The target is an anti-sigma factor antagonist from Actinomycetes.

Target sequence: MHIRGDHAEVVVGGRLDVHSAADARTVLHAAVDAGVGDLLLDLSELDFWDATGLGVIMGVHRRAGRAGRRLVLRGVPPQLQRLLVATRLHRILAFEGGLAAESLPRV

Starting nanobody, numbered sequentially rather than by an antibody scheme: QWQLVESGGGLVQAGGSLRLSCTASGFTFSIYSFGWYRQTAGNEREWVAFISTKGYTLYADSVKGRFTISRDNAKNTVYLQMNSLKPEDTAVYYCAARLGDKRPLSWGQGTPVTVSS

Modelled complex:
């Protein structure tokens, strides 16, 4: 796993799974706590995830909401996008450009 | 008992550099993450930088490229290297410790930094 950014935008790449979840949670929760407004989580460099990794994303969403912030996802891998739709989590999460924009690449 | 002591602040001219230290005493330093914050009179405390237990870092946009946070677990110390200092960096700088994903548990007393033009 690699992770970089600030209080407004964080890039997570490589593996987001049971082995990296604690580190990812620590950094992402610190980013939520450090700022205001939308927190942009860029997943375009993500190579692999599992259920624990998805749990990290949902935990960040909940923590952001409690802090009056909104988690916004960018660059969601196609398989993860399909899982979010199948589980209806796409109704809870926010997406840069909207989910339809990712499904209909006009922008 | 946990104790955080900041040091290394002082008066410096714009364009200059300072290195702040935050020394922890008490139990296991290596399981904590750390942040640097700063505060000017009459304002809220502003986050500056963060370092995880594994060395992952985050920086506020206002200090990216100029400030570097680091840690030395053998010395129980967190550092903030501040380069290319500007008058707007004038503040009291605080170190804070975090356990896991919790909000900061403990704060130091602060070290004042004044950047003159």
């Amino acid at each position: 796993m690699h992770i970089r950014g600030d209080h407004a935008e964080v890039v997570v790449g490589g593996r987001l799974d049971v082995h990296s979840a604690a580190d990812a949670r620590t950094v992402l929760h610190a980013a939520v706590d450090a700022g205001v407004g939308d927190l942009l989580l860029d997943l375009s460099e993500l190579d692999f995830w599992d259920a624990t990794g998805l749990g990290v994303i949902m935990g960040v969403h909940r923590r952001a909401g409690r802090a009056g912030r909104r988690l916004v996802l960018r660059g969601v891998p196609p398989q993860l996008q399909r899982l979010l739709v199948a589980t209806r989590l796409h109704r809870i999460l926010a997406f840069e450009g909207g989910l339809a924009a990712e499904s209909l690449p006009r922008v | 008992q946990w104790q955080l002591v900041e040091s290394g602040g002082g008066l410096v001219q714009a364009g200059g550099s300072l290195r702040l230290s935050c020394t922890a005493s008490g139990f296991t330093f290596s399981i904590y993450s750390f942040g640097w914050y700063r505060q000017t009179a009459g304002n809220e405390r502003e986050w500056v930088a963060f370092i995880s237990t594994k060395g992952y870092t985050l920086y506020a946009d206002s200090v990216k490229g100029r400030f570097t946070i680091s840690r030395d677990n053998a010395k129980n110390t967190v550092y903030l290297q501040m380069n290319s200092l500007k008058p707007e960096d004038t503040a009291v700088y605080y170190c804070a410790a975090r356990l896991g994903d919790k909000r900061p548990l403990s704060w130091g007393q602060g070290t004042p930094v004044t950047v003159s033009s």

All structures and effects on binding described here are a prediction model's plausible estimates, not measurements.

The first mutant, R98L, is compared with the starting nanobody, which is the reference until a better design replaces it. Arg98 in CDR3 rests against target Ala30 and forms a salt bridge with target Asp33, close to the like charge of target Arg63. Applied to the reference, R98L is predicted to disfavor binding strongly. No reliable bound arrangement emerges. Leucine cannot pair with aspartate, and losing that pairing probably costs more than relief from the nearby positive charge returns.

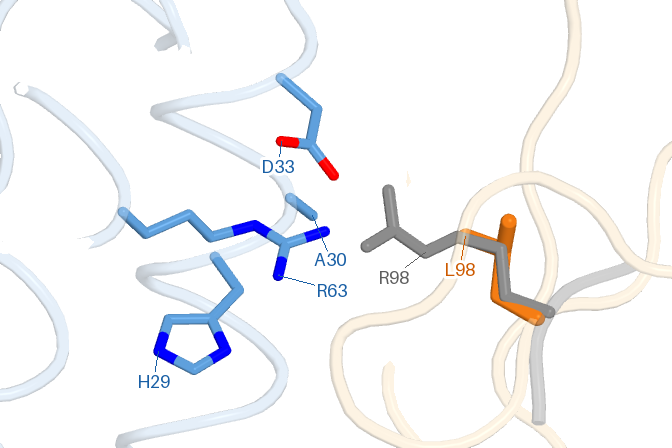
R98L is shown with the old side chain in gray, the new one in orange, and target His29, Ala30, Asp33 and Arg63 in blue. Each close-up shows one of several predicted models, with close polar atoms joined by dashes; the text counts only contacts that most of the models share.

Y59Q changes a CDR2 tyrosine that only grazes target Gly5 and Asp6. The change is predicted to be beneficial for binding, and the mutant becomes the reference. Gln59 makes a backbone-to-backbone hydrogen bond with Gly5, in a strand of the target. Since this bond does not use the side chain, glutamine probably acts indirectly, letting the two main chains settle closer together.

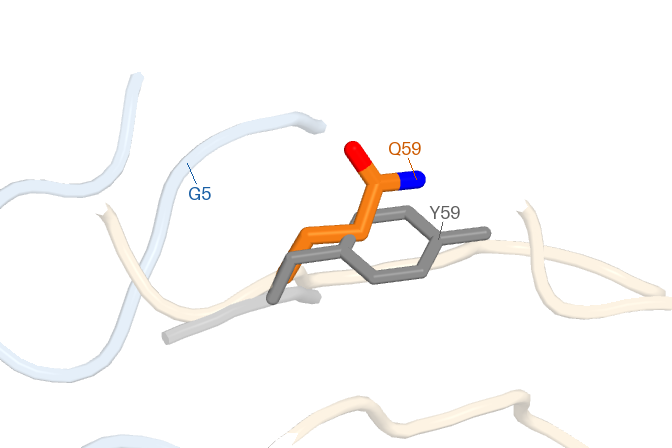
Y59Q is shown beside target Gly5.

G100E puts an acidic side chain on a CDR3 glycine that lies at the edge of contact with target Thr26. In the model, the change neither helps nor hurts binding, and it is not kept. Glu100 is just as marginally engaged with Thr26. The loop appears to have room for glutamate but to offer it no partner.

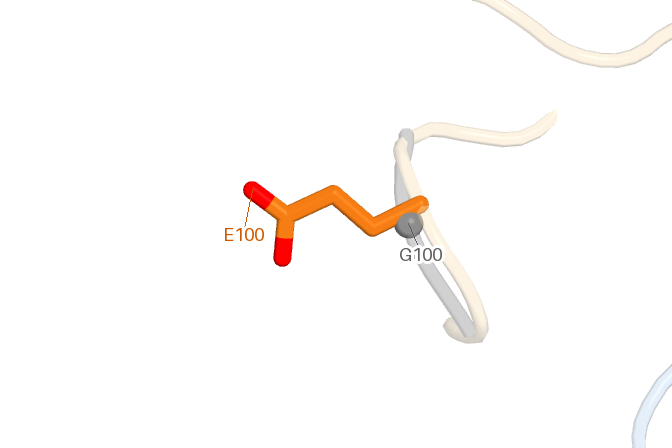
G100E is shown with no target residue near enough to draw.

Y56N replaces a CDR2 tyrosine that lies against target Met1, Ile3, Asp23 and Val27 and hydrogen-bonds to the Met1 backbone. Predicted affinity after Y56N stands far below that of the reference. The model cannot place the mutant with confidence. Asparagine can still form hydrogen bonds, but it is probably too small and polar to cover this largely hydrophobic patch.

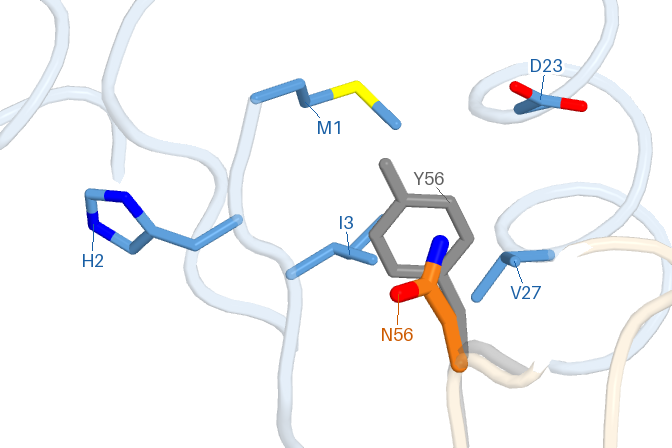
Y56N is laid onto the reference pose, with target Met1, His2, Ile3, Asp23 and Val27.

K54R exchanges one positive side chain for another in CDR2, where Lys54 contacts target Asp23 and forms a salt bridge with it. The mutant's computed binding is weaker than that of the reference, so lysine stays. Arg54 retains both the contact and the salt bridge, which leaves the loss unexplained. Conserving a charge pair does not guarantee an equivalent design.

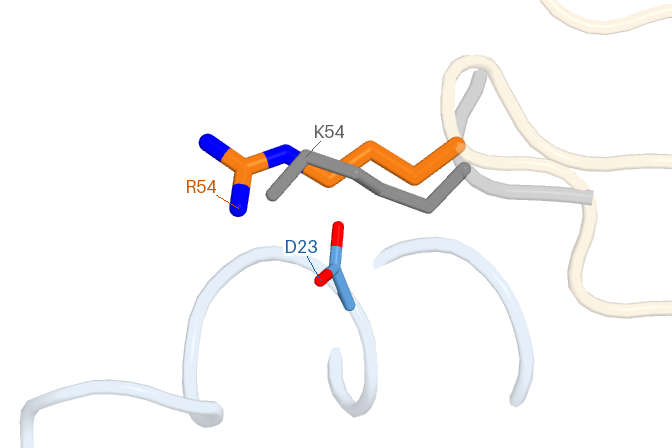
K54R is shown beside target Asp23.

D101F alters CDR3, where Asp101 touches and hydrogen-bonds to target His29 and also has a backbone hydrogen bond with target Arg63. Applied to the reference, D101F heavily disfavors modelled binding. The mutant has no dependable docking geometry. A phenyl ring is much larger than a carboxylate and lacks its hydrogen-bond acceptors, so both size and chemistry may be mismatched beside the histidine.

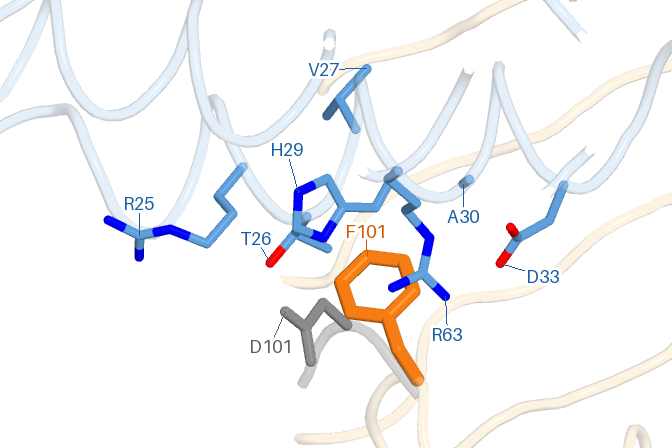
D101F is shown among target residues including Arg25, His29, Asp33 and Arg63.

R98Y puts an aromatic ring in place of the CDR3 arginine that meets target Ala30 and pairs with target Asp33. This change is predicted to be highly detrimental to binding. As with leucine, the complex is left uncertain. Neither an aliphatic side chain nor a ring with a hydroxyl substitutes for arginine, which suggests that the charge facing Asp33 is what matters.

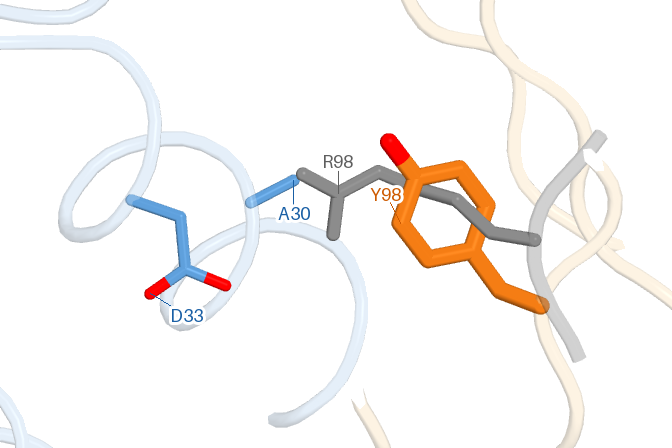
R98Y is shown with target Ala30 and Asp33.

L105D turns a CDR3 leucine with no persistent target contact into an acid. The change helps predicted binding and joins Y59Q in the reference. Asp105 has no steady partner on the target either, and the hydrogen bond from binder Tyr56 to the target Met1 backbone disappears. The contacts do not account for the gain, although a polar residue might alter the conformation that CDR3 prefers.

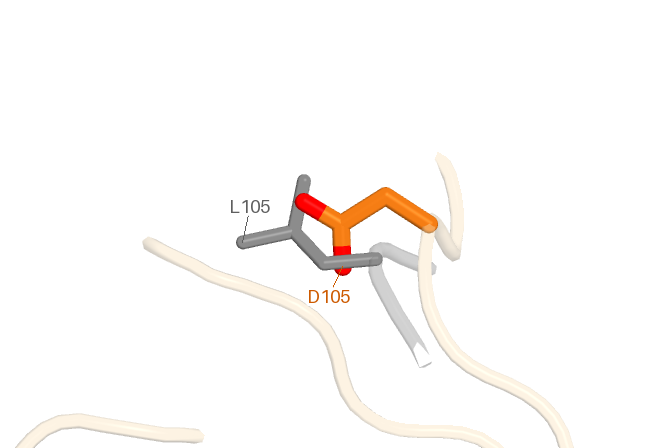
L105D is shown with no target residue within drawing range.

R103Y changes another CDR3 arginine that lies against target Asp33 and forms a salt bridge with it, again near target Arg63. Expected affinity after R103Y stands below that of the reference. Tyr103 still touches Asp33 but cannot form the salt bridge, the likely source of the loss. Binder Tyr56 regains its hydrogen bond to target Met1, which evidently does not compensate.

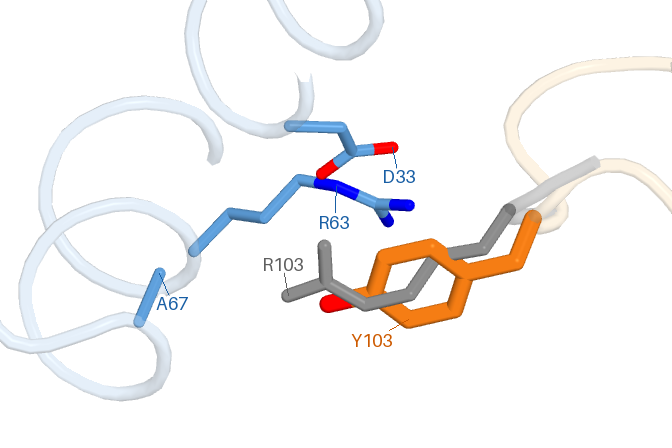
R103Y is shown with target Asp33, Arg63 and Ala67.

Y56K substitutes lysine for the CDR2 ring that covers target Met1, Ile3, Asp23 and Val27. The modelled binding of this mutant is far weaker than that of the reference. The nanobody docks differently, and Lys56 makes no lasting contact with the target, despite the prospect of pairing with Asp23. Taken with Y56N, this suggests that the site needs a broad nonpolar surface more than a polar or charged partner.

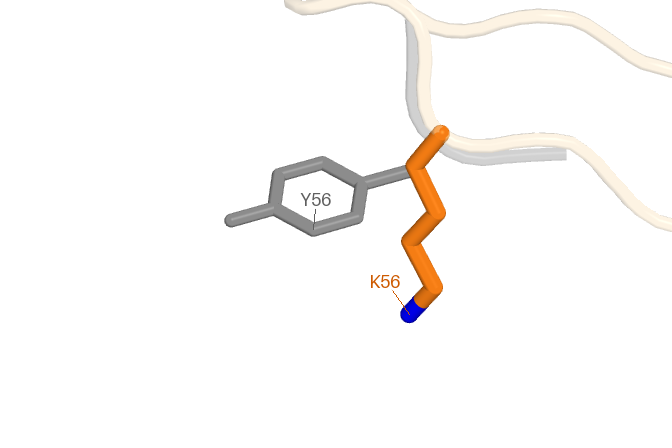
Y56K is shown with the old binder laid onto the new pose and no target residue close enough to draw.

K102R modifies a CDR3 lysine that just brushes target Arg63. Applied to the reference, K102R is computed to be binding-neutral, and lysine is retained. Arg102 skims target Asp33 and Arg63 without engaging either firmly. The position appears too peripheral for the choice between these two cations to matter.

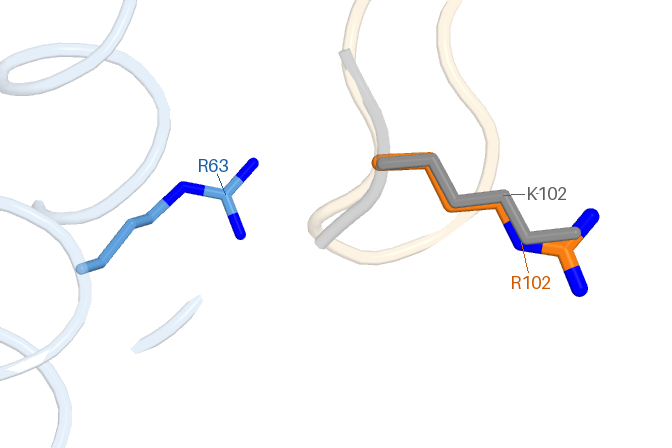
K102R is shown beside target Arg63.

F50R brings a charge into CDR2, where Phe50 sits on Val27 and Ala30 of a target helix. The change is predicted to be severely detrimental to binding. No convincing complex is found. Valine and alanine offer a guanidinium group nothing in return for the water it must shed, so a hydrophobic ring probably suits this face much better.

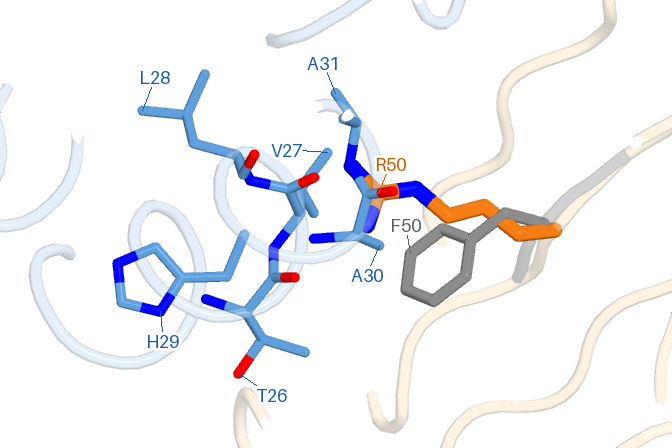
F50R is laid onto the reference pose, with the target stretch from Thr26 to Ala31.

T57P places proline in CDR2 at a threonine that makes only glancing contact with target Ile3 and Arg4. The change greatly hurts predicted binding, and the nanobody's placement becomes unreliable. Proline removes a backbone NH and restricts the main chain. Here it may distort the segment that presents binder Tyr56, Leu58 and Gln59, which would explain how a residue with so little contact can matter so much.

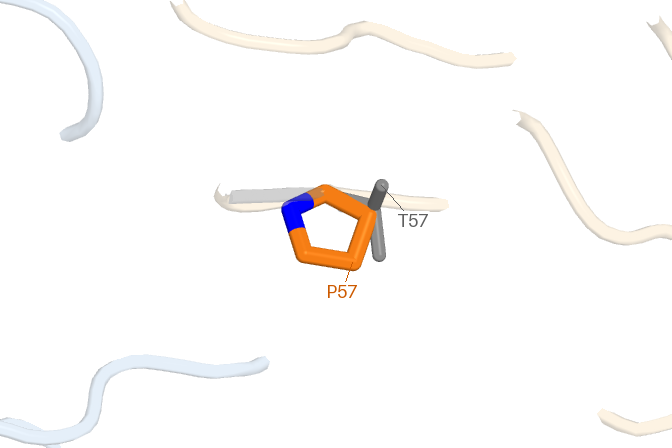
T57P is shown with no target residue near enough to include.

R103G removes the CDR3 side chain that leans on target Asp33 and pairs with its charge. Computed affinity after R103G falls far below that of the reference. The model settles on no trustworthy arrangement. The penalty exceeds that seen with tyrosine, plausibly because glycine gives up the packing as well as the charge, and may also loosen the loop.

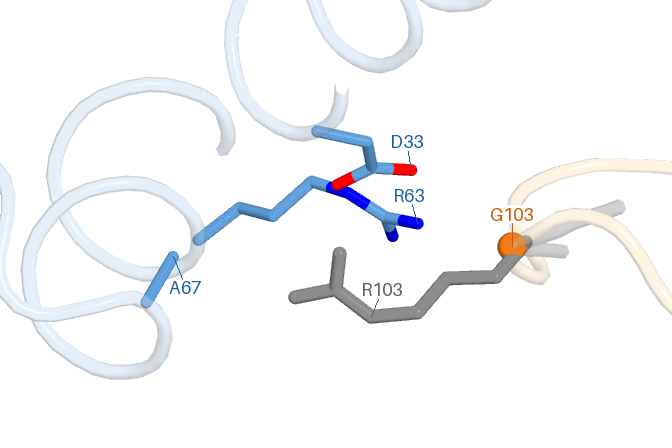
R103G is shown with target Asp33, Arg63 and Ala67.

T53S trims a methyl group from a CDR2 threonine that has no consistent contact with the target. This mutant's predicted binding is stronger than that of the reference, and the change is carried forward with Y59Q and L105D. Ser53 likewise lacks a steady contact, so no direct interaction explains the gain. Removing the branch may ease the turn that carries binder Lys54 and Tyr56.

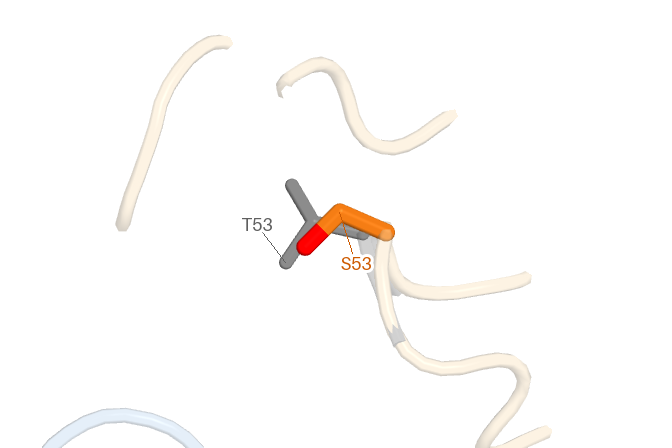
T53S is shown with no target residue close enough to appear.

L58Y enlarges a CDR2 leucine nestled between the target's strand residues Arg4 and Gly5 and its helical residues Val27 and Ala31. Applied to the reference, L58Y is expected to disfavor binding sharply. No well-defined complex results. The space between strand and helix probably fits leucine but cannot take a longer, rigid ring with a polar tip.

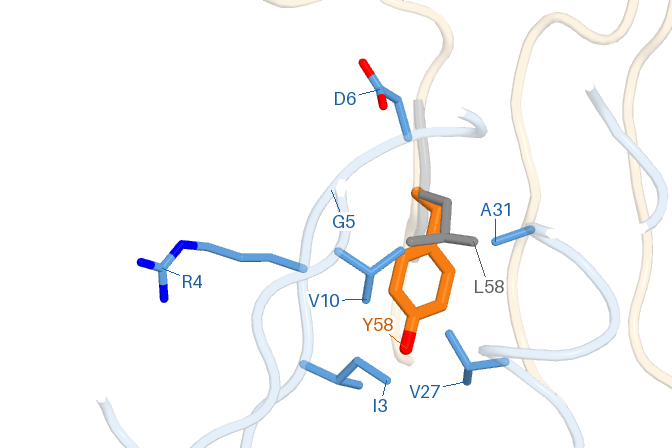
L58Y is laid onto the reference pose, among target residues including Arg4, Gly5, Val27 and Ala31.

S52I puts a branched hydrophobic side chain on a CDR2 serine that scarcely reaches target Val27. The change is predicted to be very detrimental to binding. Ile52 now presses against target Asp23, Thr26 and Val27, and binder Tyr56 recovers its hydrogen bond to target Met1. However, binder Phe50 and Tyr56 both lose their contact with Val27. Isoleucine seems to act as a wedge, gaining its own contacts at the expense of more valuable aromatic ones.

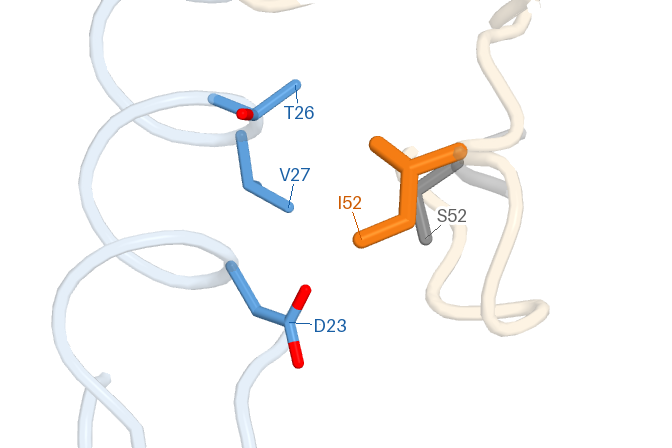
S52I is shown with target Asp23, Thr26 and Val27.

R103G is made again, now in the reference containing Ser53, where binder Arg103 still forms its salt bridge with target Asp33. The change once more hurts modelled binding greatly. This time a complex can be examined, and Gly103 has only fleeting contact with target Asp33 and Arg63. That supports the view that the arginine side chain secures this part of CDR3.

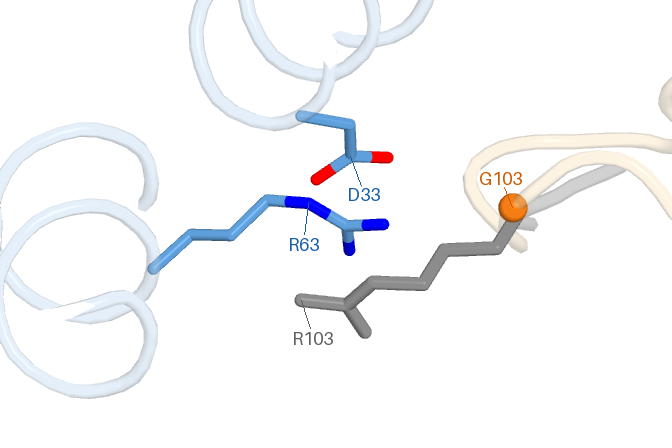
R103G is shown with target Asp33 and Arg63.

D101W replaces the CDR3 aspartate, which in this reference contacts target Arg25 and His29, hydrogen-bonds to His29 and has a backbone hydrogen bond with target Arg63. The mutant's predicted binding is far weaker than that of the reference. Trp101 keeps the packing and the backbone bond but loses the hydrogen bond to His29. Together with D101F, this points to a need for a small acceptor, whose negative charge may also suit the nearby target arginines.

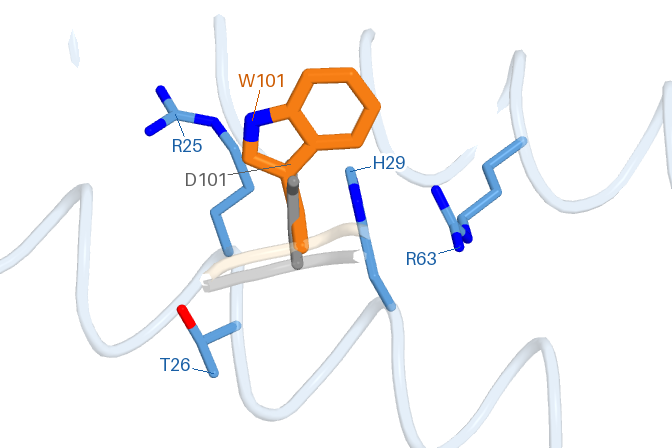
D101W is shown with target Arg25, Thr26, His29 and Arg63.

The best design is T53S/Y59Q/L105D. It is predicted to bind far better than the starting nanobody, with moderate confidence in the modelled interface.

Its sequence is: QWQLVESGGGLVQAGGSLRLSCTASGFTFSIYSFGWYRQTAGNEREWVAFISSKGYTLQADSVKGRFTISRDNAKNTVYLQMNSLKPEDTAVYYCAARLGDKRPDSWGQGTPVTVSS

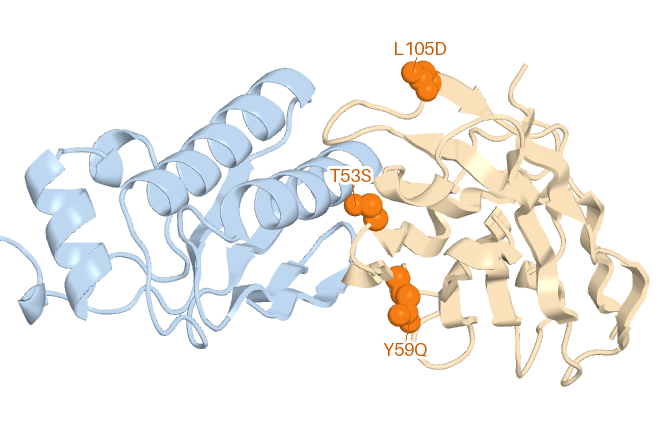
The whole final complex is shown with the target in pale blue, the binder in pale orange, and the T53S/Y59Q/L105D side chains as orange spheres.

The predictions favor a binder that covers the target's nonpolar surface around Ile3, Val27, Ala30 and Ala31 with closely fitted CDR2 side chains: aromatic rings at 50 and 56, leucine at 58, and a small residue at 52 that leaves the rings room. Beside this core, they favor lysine at 54 facing target Asp23, and glutamine at 59, whose backbone meets target Gly5. Framework Trp47 also lies against target Asp6, His7 and Ala34, although no mutant tests its importance. In CDR3 the preferred chemistry is polar, with arginines at 98 and 103 for target Asp33 and aspartate at 101 for target His29.

The predictions disfavor polar or charged replacements for the core rings, extra bulk at binder positions 52, 58 and 101, proline at 57, and the loss of either arginine that pairs with target Asp33. Peripheral positions 100 and 102 tolerate the changes tried without benefit. The predicted gains come from smaller or more polar side chains at 53, 59 and 105, where the original residues have little or no contact with the target, while the side chains that carry the interface stay in place.